# A helical minibinder against human proteasome subunit beta type-2

The starting design is an 88-residue minibinder that lays three helices against human proteasome subunit beta type-2.

Target sequence: MEYLIGIQGPDYVLVASDRVAASNIVQMKDDHDKMFKMSEKILLLCVGEAGDTVQFAEYIQKNVQLYKMRNGYELSPTAAANFTRRNLADCLRSRTPYHVNLLLAGYDEHEGPALYYMDYLAALAKAPFAAHGYGAFLTLSILDRYYTPTISRERAVELLRKCLEELQKRFILNLPTFSVRIIDKNGIHDLDNISFPKQGS

Starting design: SRLERALGLDPADPDYVPNLLRIGRDAVDFLDGIPEPSPYVRAHEHEGDYMVREIIALLRPHADDPDVRAFIARAERVLAENERRRRQ

Here is the predicted structure of the unmutated complex.
Amino acid sequence: MEYLIGIQGPDYVLVASDRVAASNIVQMKDDHDKMFKMSEKILLLCVGEAGDTVQFAEYIQKNVQLYKMRNGYELSPTAAANFTRRNLADCLRSRTPYHVNLLLAGYDEHEGPALYYMDYLAALAKAPFAAHGYGAFLTLSILDRYYTPTISRERAVELLRKCLEELQKRFILNLPTFSVRIIDKNGIHDLDNISFPKQGS
Amino acid sequence: SRLERALGLDPADPDYVPNLLRIGRDAVDFLDGIPEPSPYVRAHEHEGDYMVREIIALLRPHADDPDVRAFIARAERVLAENERRRRQ
């Protein structure tokens, strides 16, 4: 249903998400974006319970933007990841727990590219690649085999496509289109969507 | 269930149990660490635990099938081992 994947290269982070809304029966949009811009070089990808994803992600987004307004500089990806973790953990003990799974991807001028994996229990890990969703174990196994720290952008997109192809092949899923973005020193860039033909002819 | 929709499984399909077993075995193999997974792959174990537990619950009504019983027994052993390891 909902799928996130991220690949950290030597000077970029490549991320993708499906475009299927996790809403009830009626969909308001068919271009549902699971990626939330936190700053010029930071994306938060958020999946989970319907309504929780947007509420939590927009709450983090507002606070990251408020931090910039108050302090005159943006949080680093590492600081943003730790802030997000603290807030999710606090919400778990509150009246408004959120059931969300996250990837945080960014680029910092001093630390370079960063990819963070966070689950709904607020367990945070920095990783060169990560995924969320049913079948994440399959695509993580492919990444573990073929990933190298020096992977080029072109090869990372090819590897991403291979991961998504295997996901469609092994599971009976209706995820025909994926949004793809890349983050580097120059910001966040949209890449072409990755699309798959419908099965069942 | 959410898992059935996510995996495209229909309980009325004659392949429902075979498909759950195939997917469940792949998930348990991942959790069992075959072969030597990196620490980054290991960080996703909690999400895999959730999926396996949901598959066990869906398969339990079919436990008259010996393949289902074998899967559940293996899956429960792997889950227990991973839980013990995480307490370290």
């Amino acid at each position: 249903m909902e799928y996130l994947i991220g690949i950290q290269g030597p000077d970029y982070v490549l991320v993708a998400s499906d475009r299927v809304a996790a809403s009830n029966i009626v969909q308001m949009k068919d271009d549902h974006d699971k990626m939330f811009k936190m700053s010029e070089k930071i994306l938060l990808l958020c999946v989970g319970e319907a309504g929780d994803t947007v509420q939590f992600a927009e709450y983090i987004q507002k606070n990251v933007q408020l931090y910039k307004m108050r302090n005159g500089y943006e949080l680093s990806p590492t600081a943003a990841a730790n802030f997000t973790r603290r807030n999710l953990a606090d919400c778990l003990r509150s009246r408004t727990p959120y059931h969300v799974n996250l990837l945080l991807a960014g680029y910092d001028e001093h630390e370079g590219p960063a990819l963070y994996y966070m689950d709904y229990l607020a367990a945070l890990a920095k990783a060169p690649f990560a995924a969320h969703g049913y079948g994440a174990f399959l695509t993580l196994s492919i990444l573990d085999r073929y990933y190298t720290p020096t992977i080029s952008r072109e090869r990372a997109v090819e590897l991403l496509r291979k991961c998504l192809e295997e996901l469609q092949k092994r599971f009976i899923l209706n995820l025909p289109t994926f949004s793809v973005r890349i983050i580097d020193k120059n910001g966040i860039h949209d890449l072409d969507n990755i699309s798959f033909p419908k099965q069942g002819s | 269930s959410r898992l059935e929709r996510a995996l495209g499984l229909d309980p009325a399909d004659p392949d429902y149990v075979p498909n759950l077993l195939r997917i469940g075995r792949d998930a348990v193999d991942f959790l069992d660490g075959i072969p030597e997974p990196s620490p980054y792959v290991r960080a996703h174990e909690h999400e895999g635990d959730y999926m396996v537990r949901e598959i066990i619950a869906l398969l339990r009504p079919h436990a008259d099938d010996p393949d289902v019983r074998a899967f559940i027994a293996r899956a429960e052993r792997v889950l227990a081992e991973n839980e013990r390891r995480r307490r370290q």

Every structure here is modeled, and every outcome is predicted from an interface score, not measured.

The binder's first helix sets Leu3, Ala6 and Leu7 around target Tyr134. Its second covers target Phe137 and Phe171, with a salt bridge from Asp26 to target Arg170. Along the third, Tyr40 rests on target Pro128, Val41 lies against target Asp144, and His44 fits between target Tyr117 and Leu140 while hydrogen bonding to the target backbone at Ala131.

## The aromatic patch around target Tyr134 and Phe137

Round 1 puts isoleucine in place of Asp26 and alanine in place of Gly48, and the pair outperforms the start in silico. Ile26 gives up the salt bridge but packs against target Phe137, Arg170 and Phe171. Ala48 reaches target Phe137, where glycine had no lasting contact. Better nonpolar coverage probably helps, as may alanine's preference for helices, though neither substitution is tested alone. Both carry forward.

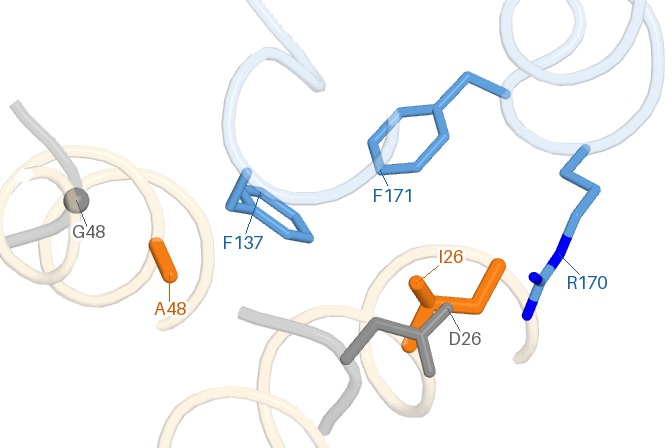
Isoleucine in place of Asp26 and alanine in place of Gly48, with old side chains gray, new ones orange, and target Phe137, Arg170 and Phe171 blue. These views use one predicted model apiece and draw its polar contacts as dashes; a bond that most other predictions lack is treated as absent in the text.

Round 2 tries leucine in place of Arg2, methionine in place of Leu7 and tyrosine in place of Arg22. The result is inferior by the score to the best design so far. Tyr22 keeps the backbone hydrogen bond to target Arg170 and adds packing on target Ile172, but Leu2 only grazes the surface, and Met7 loosens leucine's contact with target Leu173. Binder Met51 also leaves target Phe137, so lost packing may outweigh the gains.

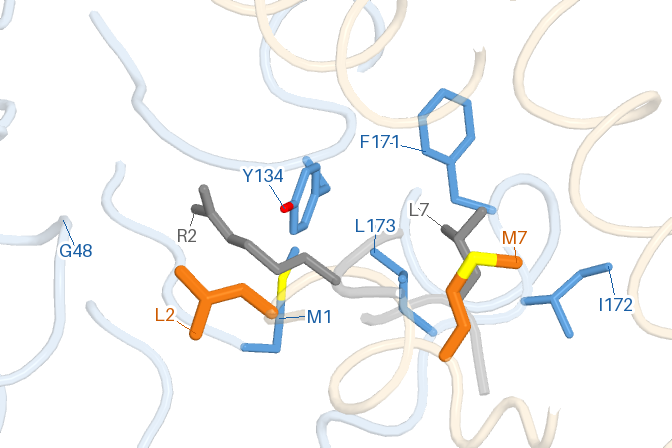
Methionine in place of Leu7 and leucine in place of Arg2, with target Tyr134, Phe171, Ile172 and Leu173.

In round 3, valine in place of Phe30 is predicted to destabilize the complex. Valine still touches target Phe137, but it offers less surface than a ring and suits a helix less well. Binder Ile26 also loses contact with target Phe171.

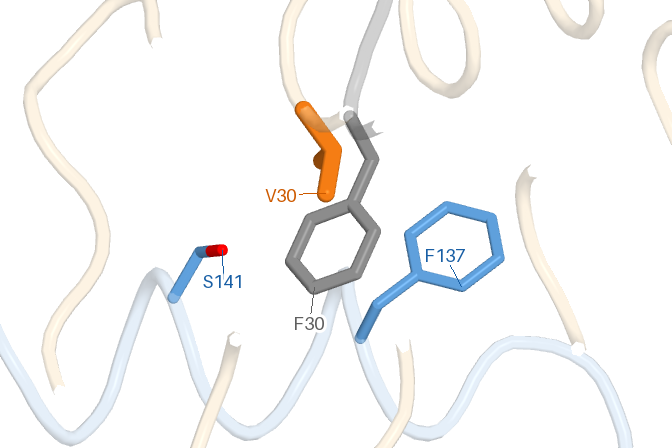
Valine in place of Phe30, with target Phe137 and Ser141.

Round 4, with tyrosine in place of Phe30, underperforms in silico. The ring stays against target Phe137, so that contact does not explain the loss; perhaps the added hydroxyl is costly to bury. Phe30 stays.

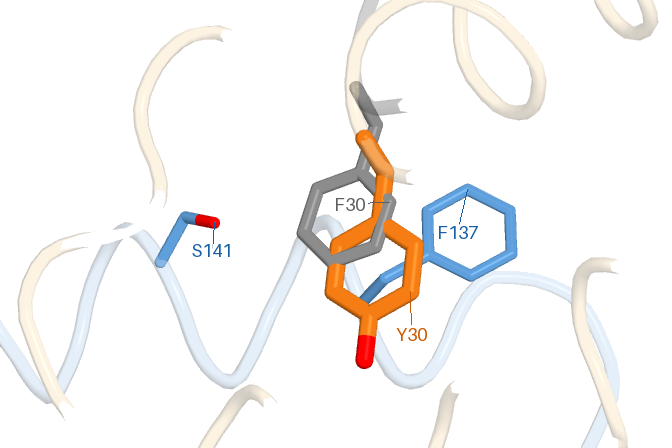
Tyrosine in place of Phe30, beside target Phe137 and Ser141.

## The third helix and its neighbors

Round 5 puts lysine in place of Val41 and is far inferior by the score. Valine packs against target Leu140 and Asp144. Lysine exchanges that packing for a salt bridge to the aspartate, which loses its hydrogen bond from binder Ser38. The charge pair apparently cannot repay the loss of a compact nonpolar fit.

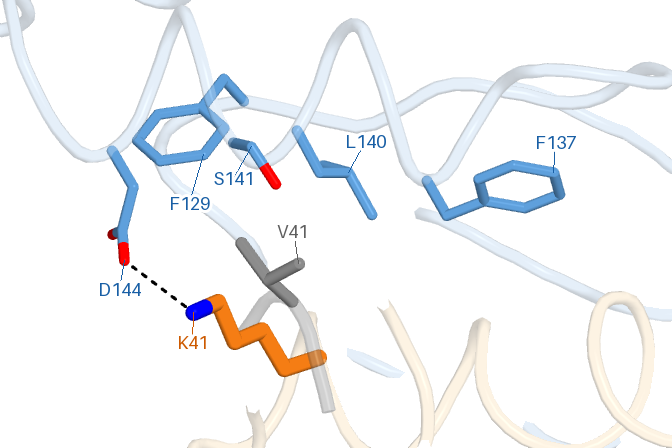
Lysine in place of Val41, with target Phe129, Leu140 and Asp144.

Round 6 combines valine in place of Ala6 with tryptophan in place of Ile26, and probably underperforms in silico. Both larger residues keep their old partners and add more: target Glu2, Asn174 and Leu175 for Val6, and target Leu138 for Trp26. Binder Asn19 leaves target Ile172, but the contacts give no clear reason for a decline.

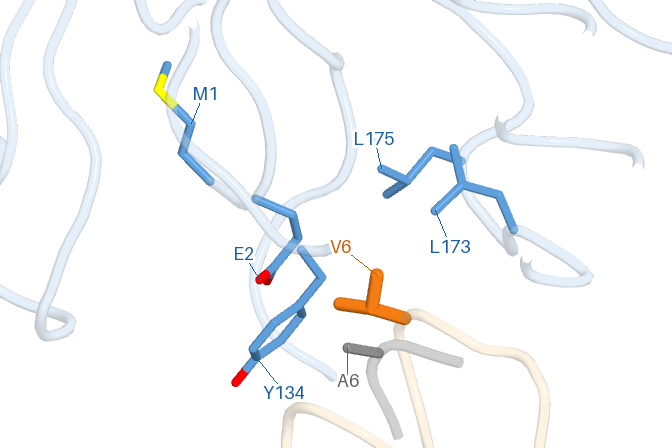
Valine in place of Ala6, with target Glu2, Tyr134 and Leu175.

In round 7, methionine in place of Leu3 and tryptophan in place of Tyr40 leave the score essentially level. Met3 sits on target Tyr134 as leucine did. Trp40 adds target Ala127 to Pro128 and Phe129, while binder Ser38 and Val41 lose contacts with target Asp144. These changes may cancel, and the round 1 design remains the best so far.

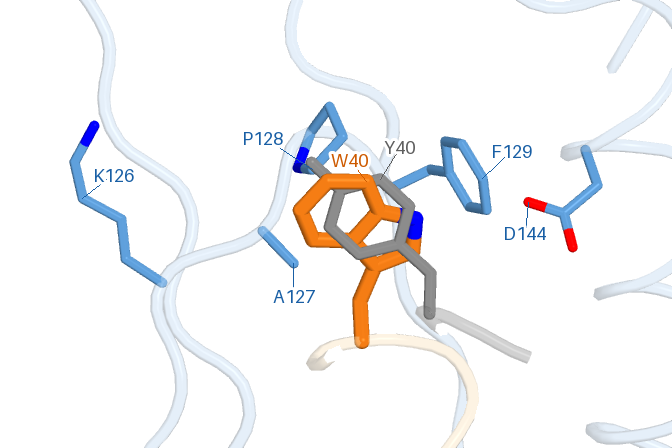
Tryptophan in place of Tyr40, with target Ala127, Pro128 and Phe129.

Round 8 introduces glutamine in place of Met51, which is predicted to stabilize the complex. Glutamine lets go of target Phe171, keeps the packing on target Tyr134 and Phe137, and hydrogen bonds to the backbone of target Gly133. Farther away, binder Arg2 gains a salt bridge to target Glu2. With backbone available beside the rings, position 51 seems to suit a polar side chain that can still pack. Gln51 carries forward.

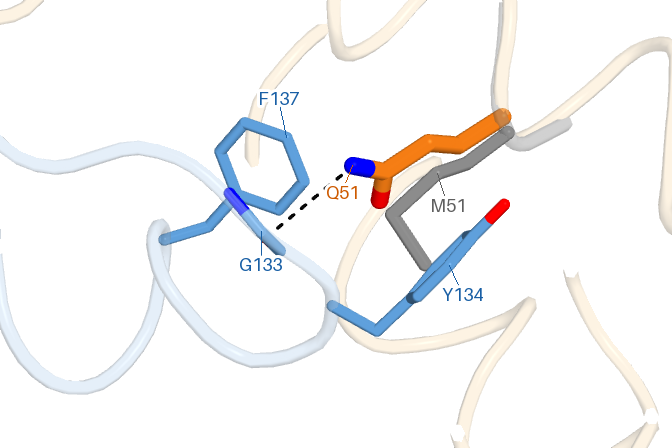
Glutamine in place of Met51, with the old binder overlaid on the new pose beside target Gly133, Tyr134 and Phe137.

Round 9 brings tryptophan in place of Arg22 and glutamate in place of His44, and underperforms heavily in silico. Trp22 packs on target Leu138, Arg170 and Ile172, whereas arginine only brushed the surface. Glu44 keeps the hydrogen bond to target Ala131 but loses target Ala130, and the binder shifts. Burying a carboxylate beside target Leu140 is a plausible cost, though the tryptophan may contribute.

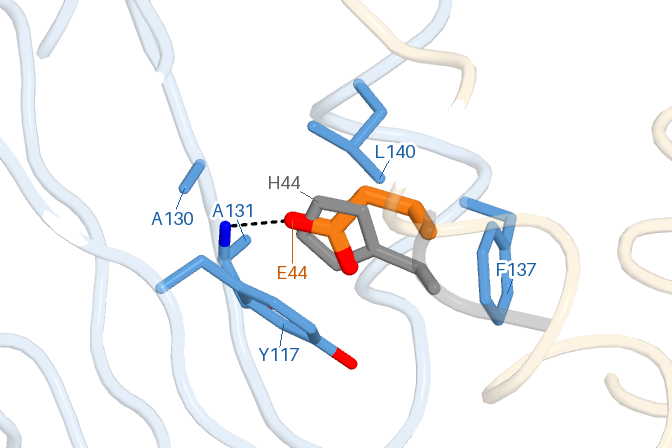
Glutamate in place of His44, with target Tyr117, Ala130, Ala131 and Leu140.

With aspartate in place of Val41, round 10 is inferior by the score. Valine's packing on target Leu140 and Asp144 disappears, and no stable contact replaces it. Repulsion between the two aspartates is possible, but since lysine also fares poorly, lost nonpolar packing is the likelier common cause.

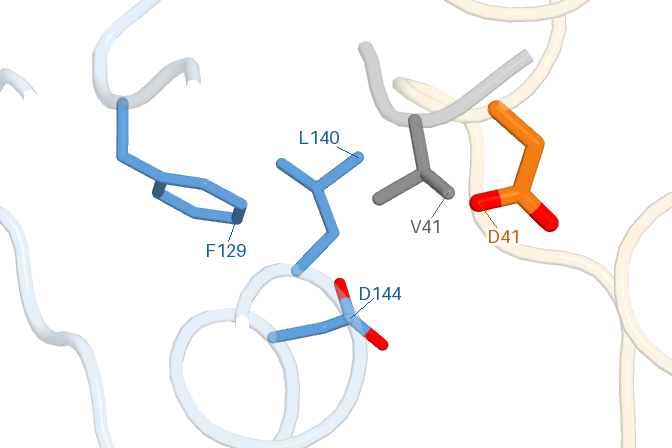
Aspartate in place of Val41, with target Phe129, Leu140 and Asp144.

Round 11 puts glutamine in place of His44, leucine in place of Ala48 and phenylalanine in place of Gln51. Together they are predicted to destabilize the complex severely. Gln44 retains histidine's contacts and adds a hydrogen bond to the backbone of target Phe129, while Phe51 loses the one to target Gly133. Leu48 and Phe51 both bring more bulk against target Phe137, so crowding is possible, but the three effects cannot be separated.

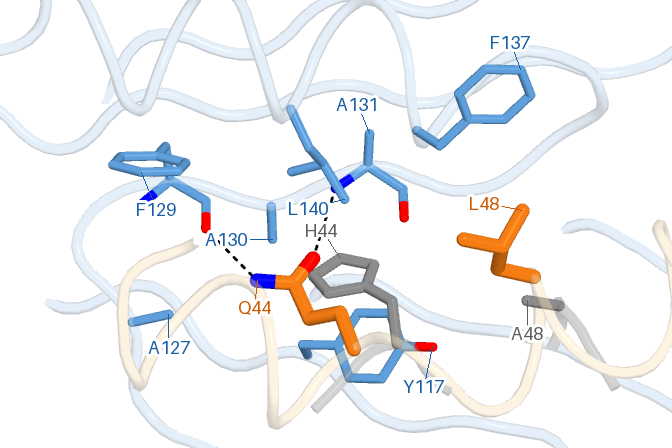
Glutamine in place of His44 and leucine in place of Ala48, with target Tyr117, Phe129, Ala131 and Phe137.

In round 12, glutamate in place of Arg22 and leucine in place of His44 prove far inferior by the score. Glu22 turns a glancing contact with target Arg170 into a salt bridge. Leu44 packs among target Tyr117, Phe137 and Leu140, but its side chain cannot hydrogen bond to target Ala131. Nonpolar bulk alone may be a poor replacement for histidine's flat, polar ring.

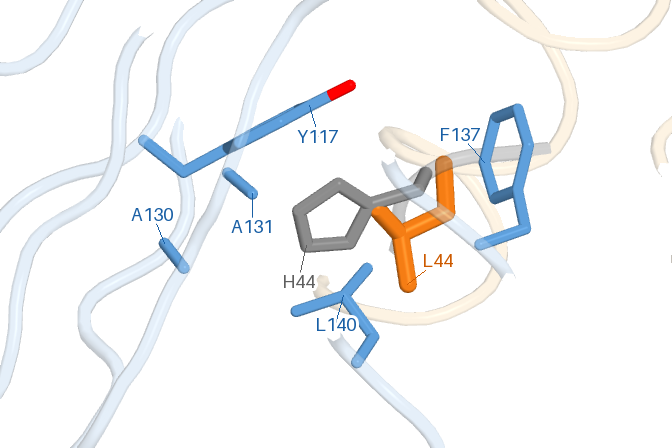
Leucine in place of His44, with target Tyr117, Ala131, Phe137 and Leu140.

## Around target Gly133 and the Pro128 loop

Round 13 tries serine in place of Ala6 and histidine in place of Gln51, and roughly ties the best design so far in silico. Ser6 keeps the main-chain hydrogen bond to target Met1 and moves its packing there from target Glu2 and Tyr134. His51 stays on target Tyr134 and Phe137 without bonding to Gly133, which suggests that this bond is dispensable. Neither substitution is adopted here.

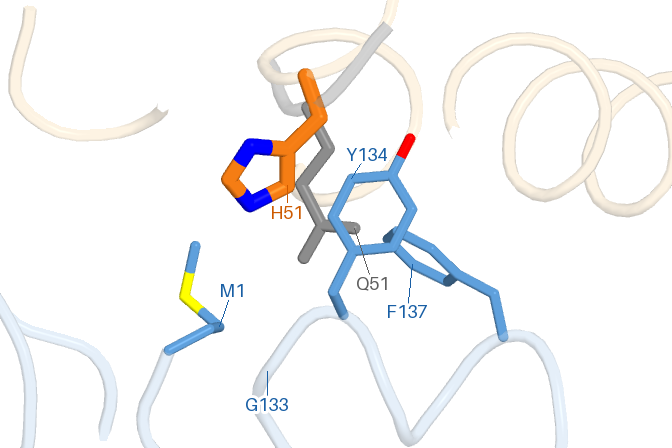
Histidine in place of Gln51, with target Gly133, Tyr134 and Phe137.

Round 14 combines arginine in place of Ile26, glutamate in place of Pro35 and methionine in place of Gln51. It underperforms by a wide margin in silico. The binder can no longer be placed reliably, so there are no new contacts to read. Ile26 had rested on target Phe171, Gln51 had bonded to target Gly133, and Pro35 had no regular partner. A positive charge near target Arg170 is one suspect, and a loop loosened by losing proline is another.

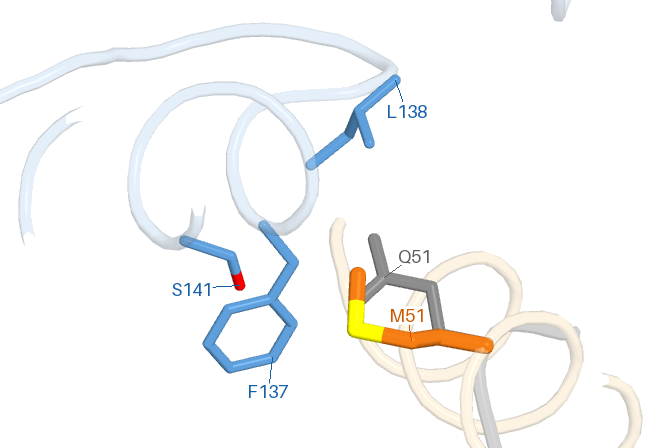
Methionine in place of Gln51, with the old binder overlaid on the new pose and target Phe137, Leu138 and Ser141 drawn.

Round 15 puts glutamine in place of Tyr40 and methionine in place of Tyr50, and is superior by the score. Each touches less of the target: Gln40 keeps target Pro128 but loses Ala127, and Met50 keeps target Tyr120 but loses His99. Elsewhere, binder Ile26 gains target Leu138 and binder Glu47 gains target Phe137. Trimming the two rings may let the center settle more closely, since the local contacts do not explain the gain. Both carry forward.

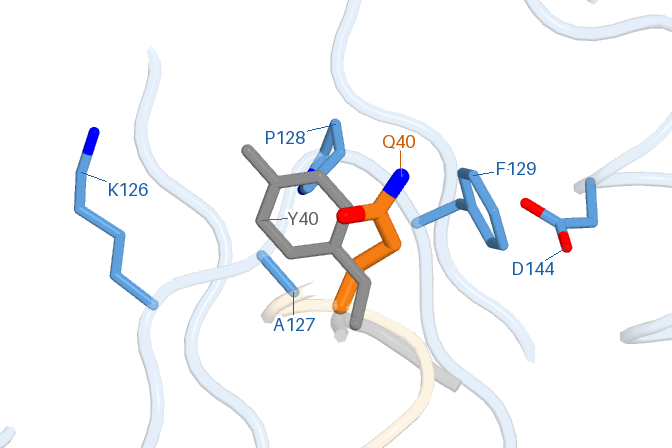
Glutamine in place of Tyr40, with target Ala127, Pro128 and Phe129.

In round 16, tryptophan in place of Gln40, leucine in place of Ala43 and histidine in place of Gln51 leave predicted stability about unchanged. Trp40 spreads from target Pro128 onto Ala127 and Phe129, and Leu43 reaches beyond target Tyr117 to Ala125. Against that, the bond to target Gly133 goes, and binder Leu3 leaves target Tyr134. The round 15 design stays.

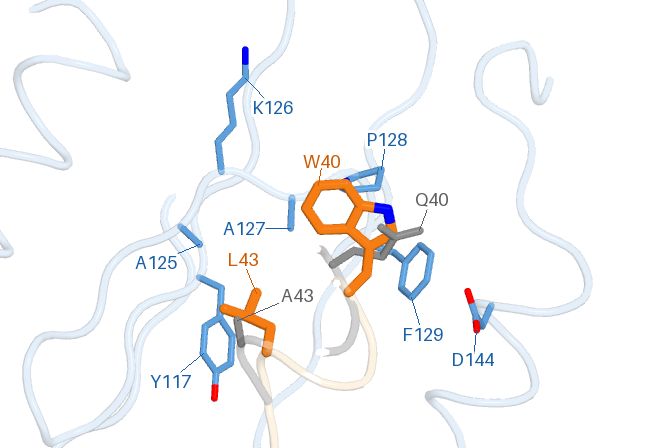
Tryptophan in place of Gln40 and leucine in place of Ala43, with target Tyr117, Ala125, Pro128 and Phe129.

Round 17 brings leucine in place of Ile23, tryptophan in place of Gln40 and histidine in place of Gln51. This set outperforms the best design so far in silico. Trp40 and His51 make the same contacts as in round 16. Leu23 keeps target Ile172 and trades target Phe171 for packing and a backbone hydrogen bond with target Tyr134, while binder Asp29 gains a salt bridge to target Arg170. The comparison suggests that Leu23 helps seat the second helix, although it is never tested alone. All three carry forward.

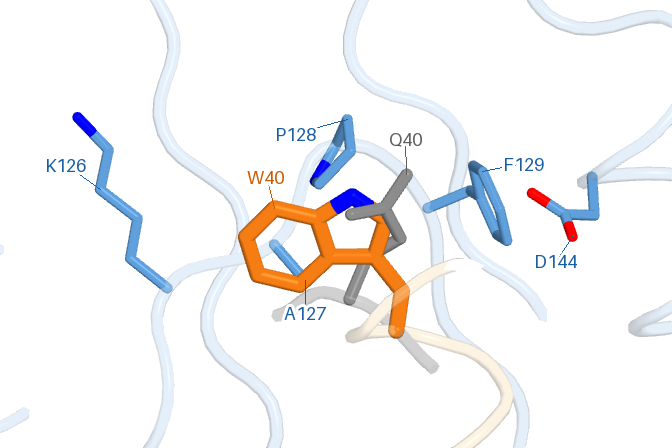
Tryptophan in place of Gln40, with target Ala127, Pro128 and Phe129.

## Between target Tyr117 and Leu140

Round 18 puts leucine in place of Phe30, asparagine in place of Val41 and valine in place of His44, and is predicted to destabilize the complex greatly. No trustworthy binding arrangement emerges. All three original residues packed on target Leu140, and His44 also hydrogen bonded to target Tyr117, so changing them together probably dismantles a shared anchor.

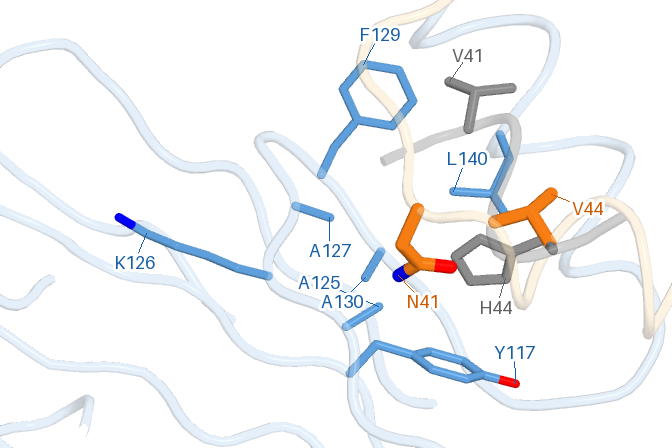
Asparagine in place of Val41 and valine in place of His44, with the old binder overlaid on the new pose near target Tyr117, Phe129 and Leu140.

In round 19, leucine in place of Ala43 is slightly inferior by the score. Alanine has no persistent target contact in this design, whereas leucine reaches target Tyr117 and Ala125. However, binder Asp29 loses its salt bridge to target Arg170 and binder Ser38 its backbone hydrogen bond to target Asp144. The added bulk may disturb the fit elsewhere, and Ala43 stays.

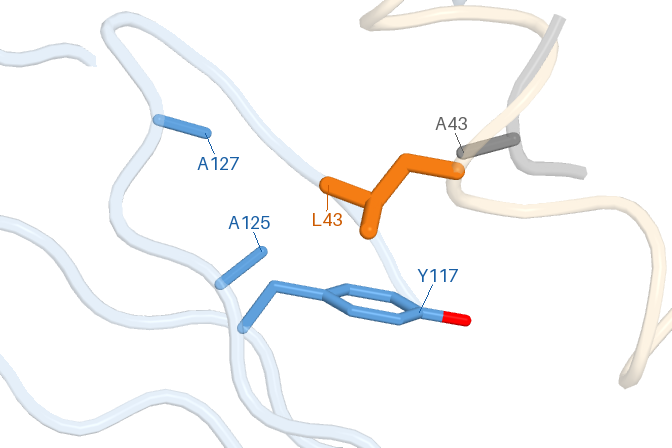
Leucine in place of Ala43, with target Tyr117, Ala125 and Ala127.

## The whole interface

The best design overall comes from round 17. It is far superior to the start by the score, and its interface is predicted with confidence. It differs from the start at Leu23, Ile26, Trp40, Ala48, Met50 and His51.

Final design: SRLERALGLDPADPDYVPNLLRLGRIAVDFLDGIPEPSPWVRAHEHEADMHVREIIALLRPHADDPDVRAFIARAERVLAENERRRRQ

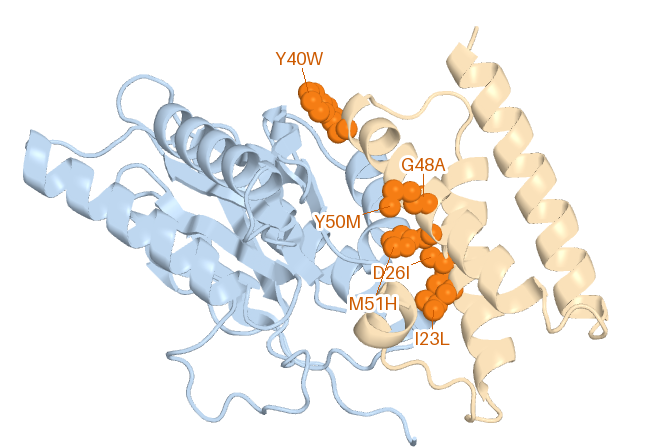
The final complex, with the target pale blue, the binder pale orange and side chains that differ from the start as orange spheres.

The predictions favor nonpolar coverage of target Tyr134, Phe137 and their neighbors. On the binder, that means leucines at 3, 7 and 23, isoleucine at 26, a small alanine at 48, and phenylalanine rather than valine or tyrosine at 30. Position 51 favors a polar side chain that also packs, such as glutamine or histidine.

Around target Leu140, they favor compact, uncharged Val41 and the polar ring of His44. Every design replacing that histidine scores far worse, although each also carries other substitutions. Binder Ser38 and Asp29 supply flanking polar contacts to target Asp144 and Arg170, while position 40 is permissive, accepting tyrosine, glutamine or tryptophan.

The predictions argue against either charge at binder position 41, mildly against leucine at 43 and, less certainly, against tryptophan or arginine at 26. A new salt bridge or a larger side chain is best judged by what it displaces, because on this surface added contacts often come with no predicted gain.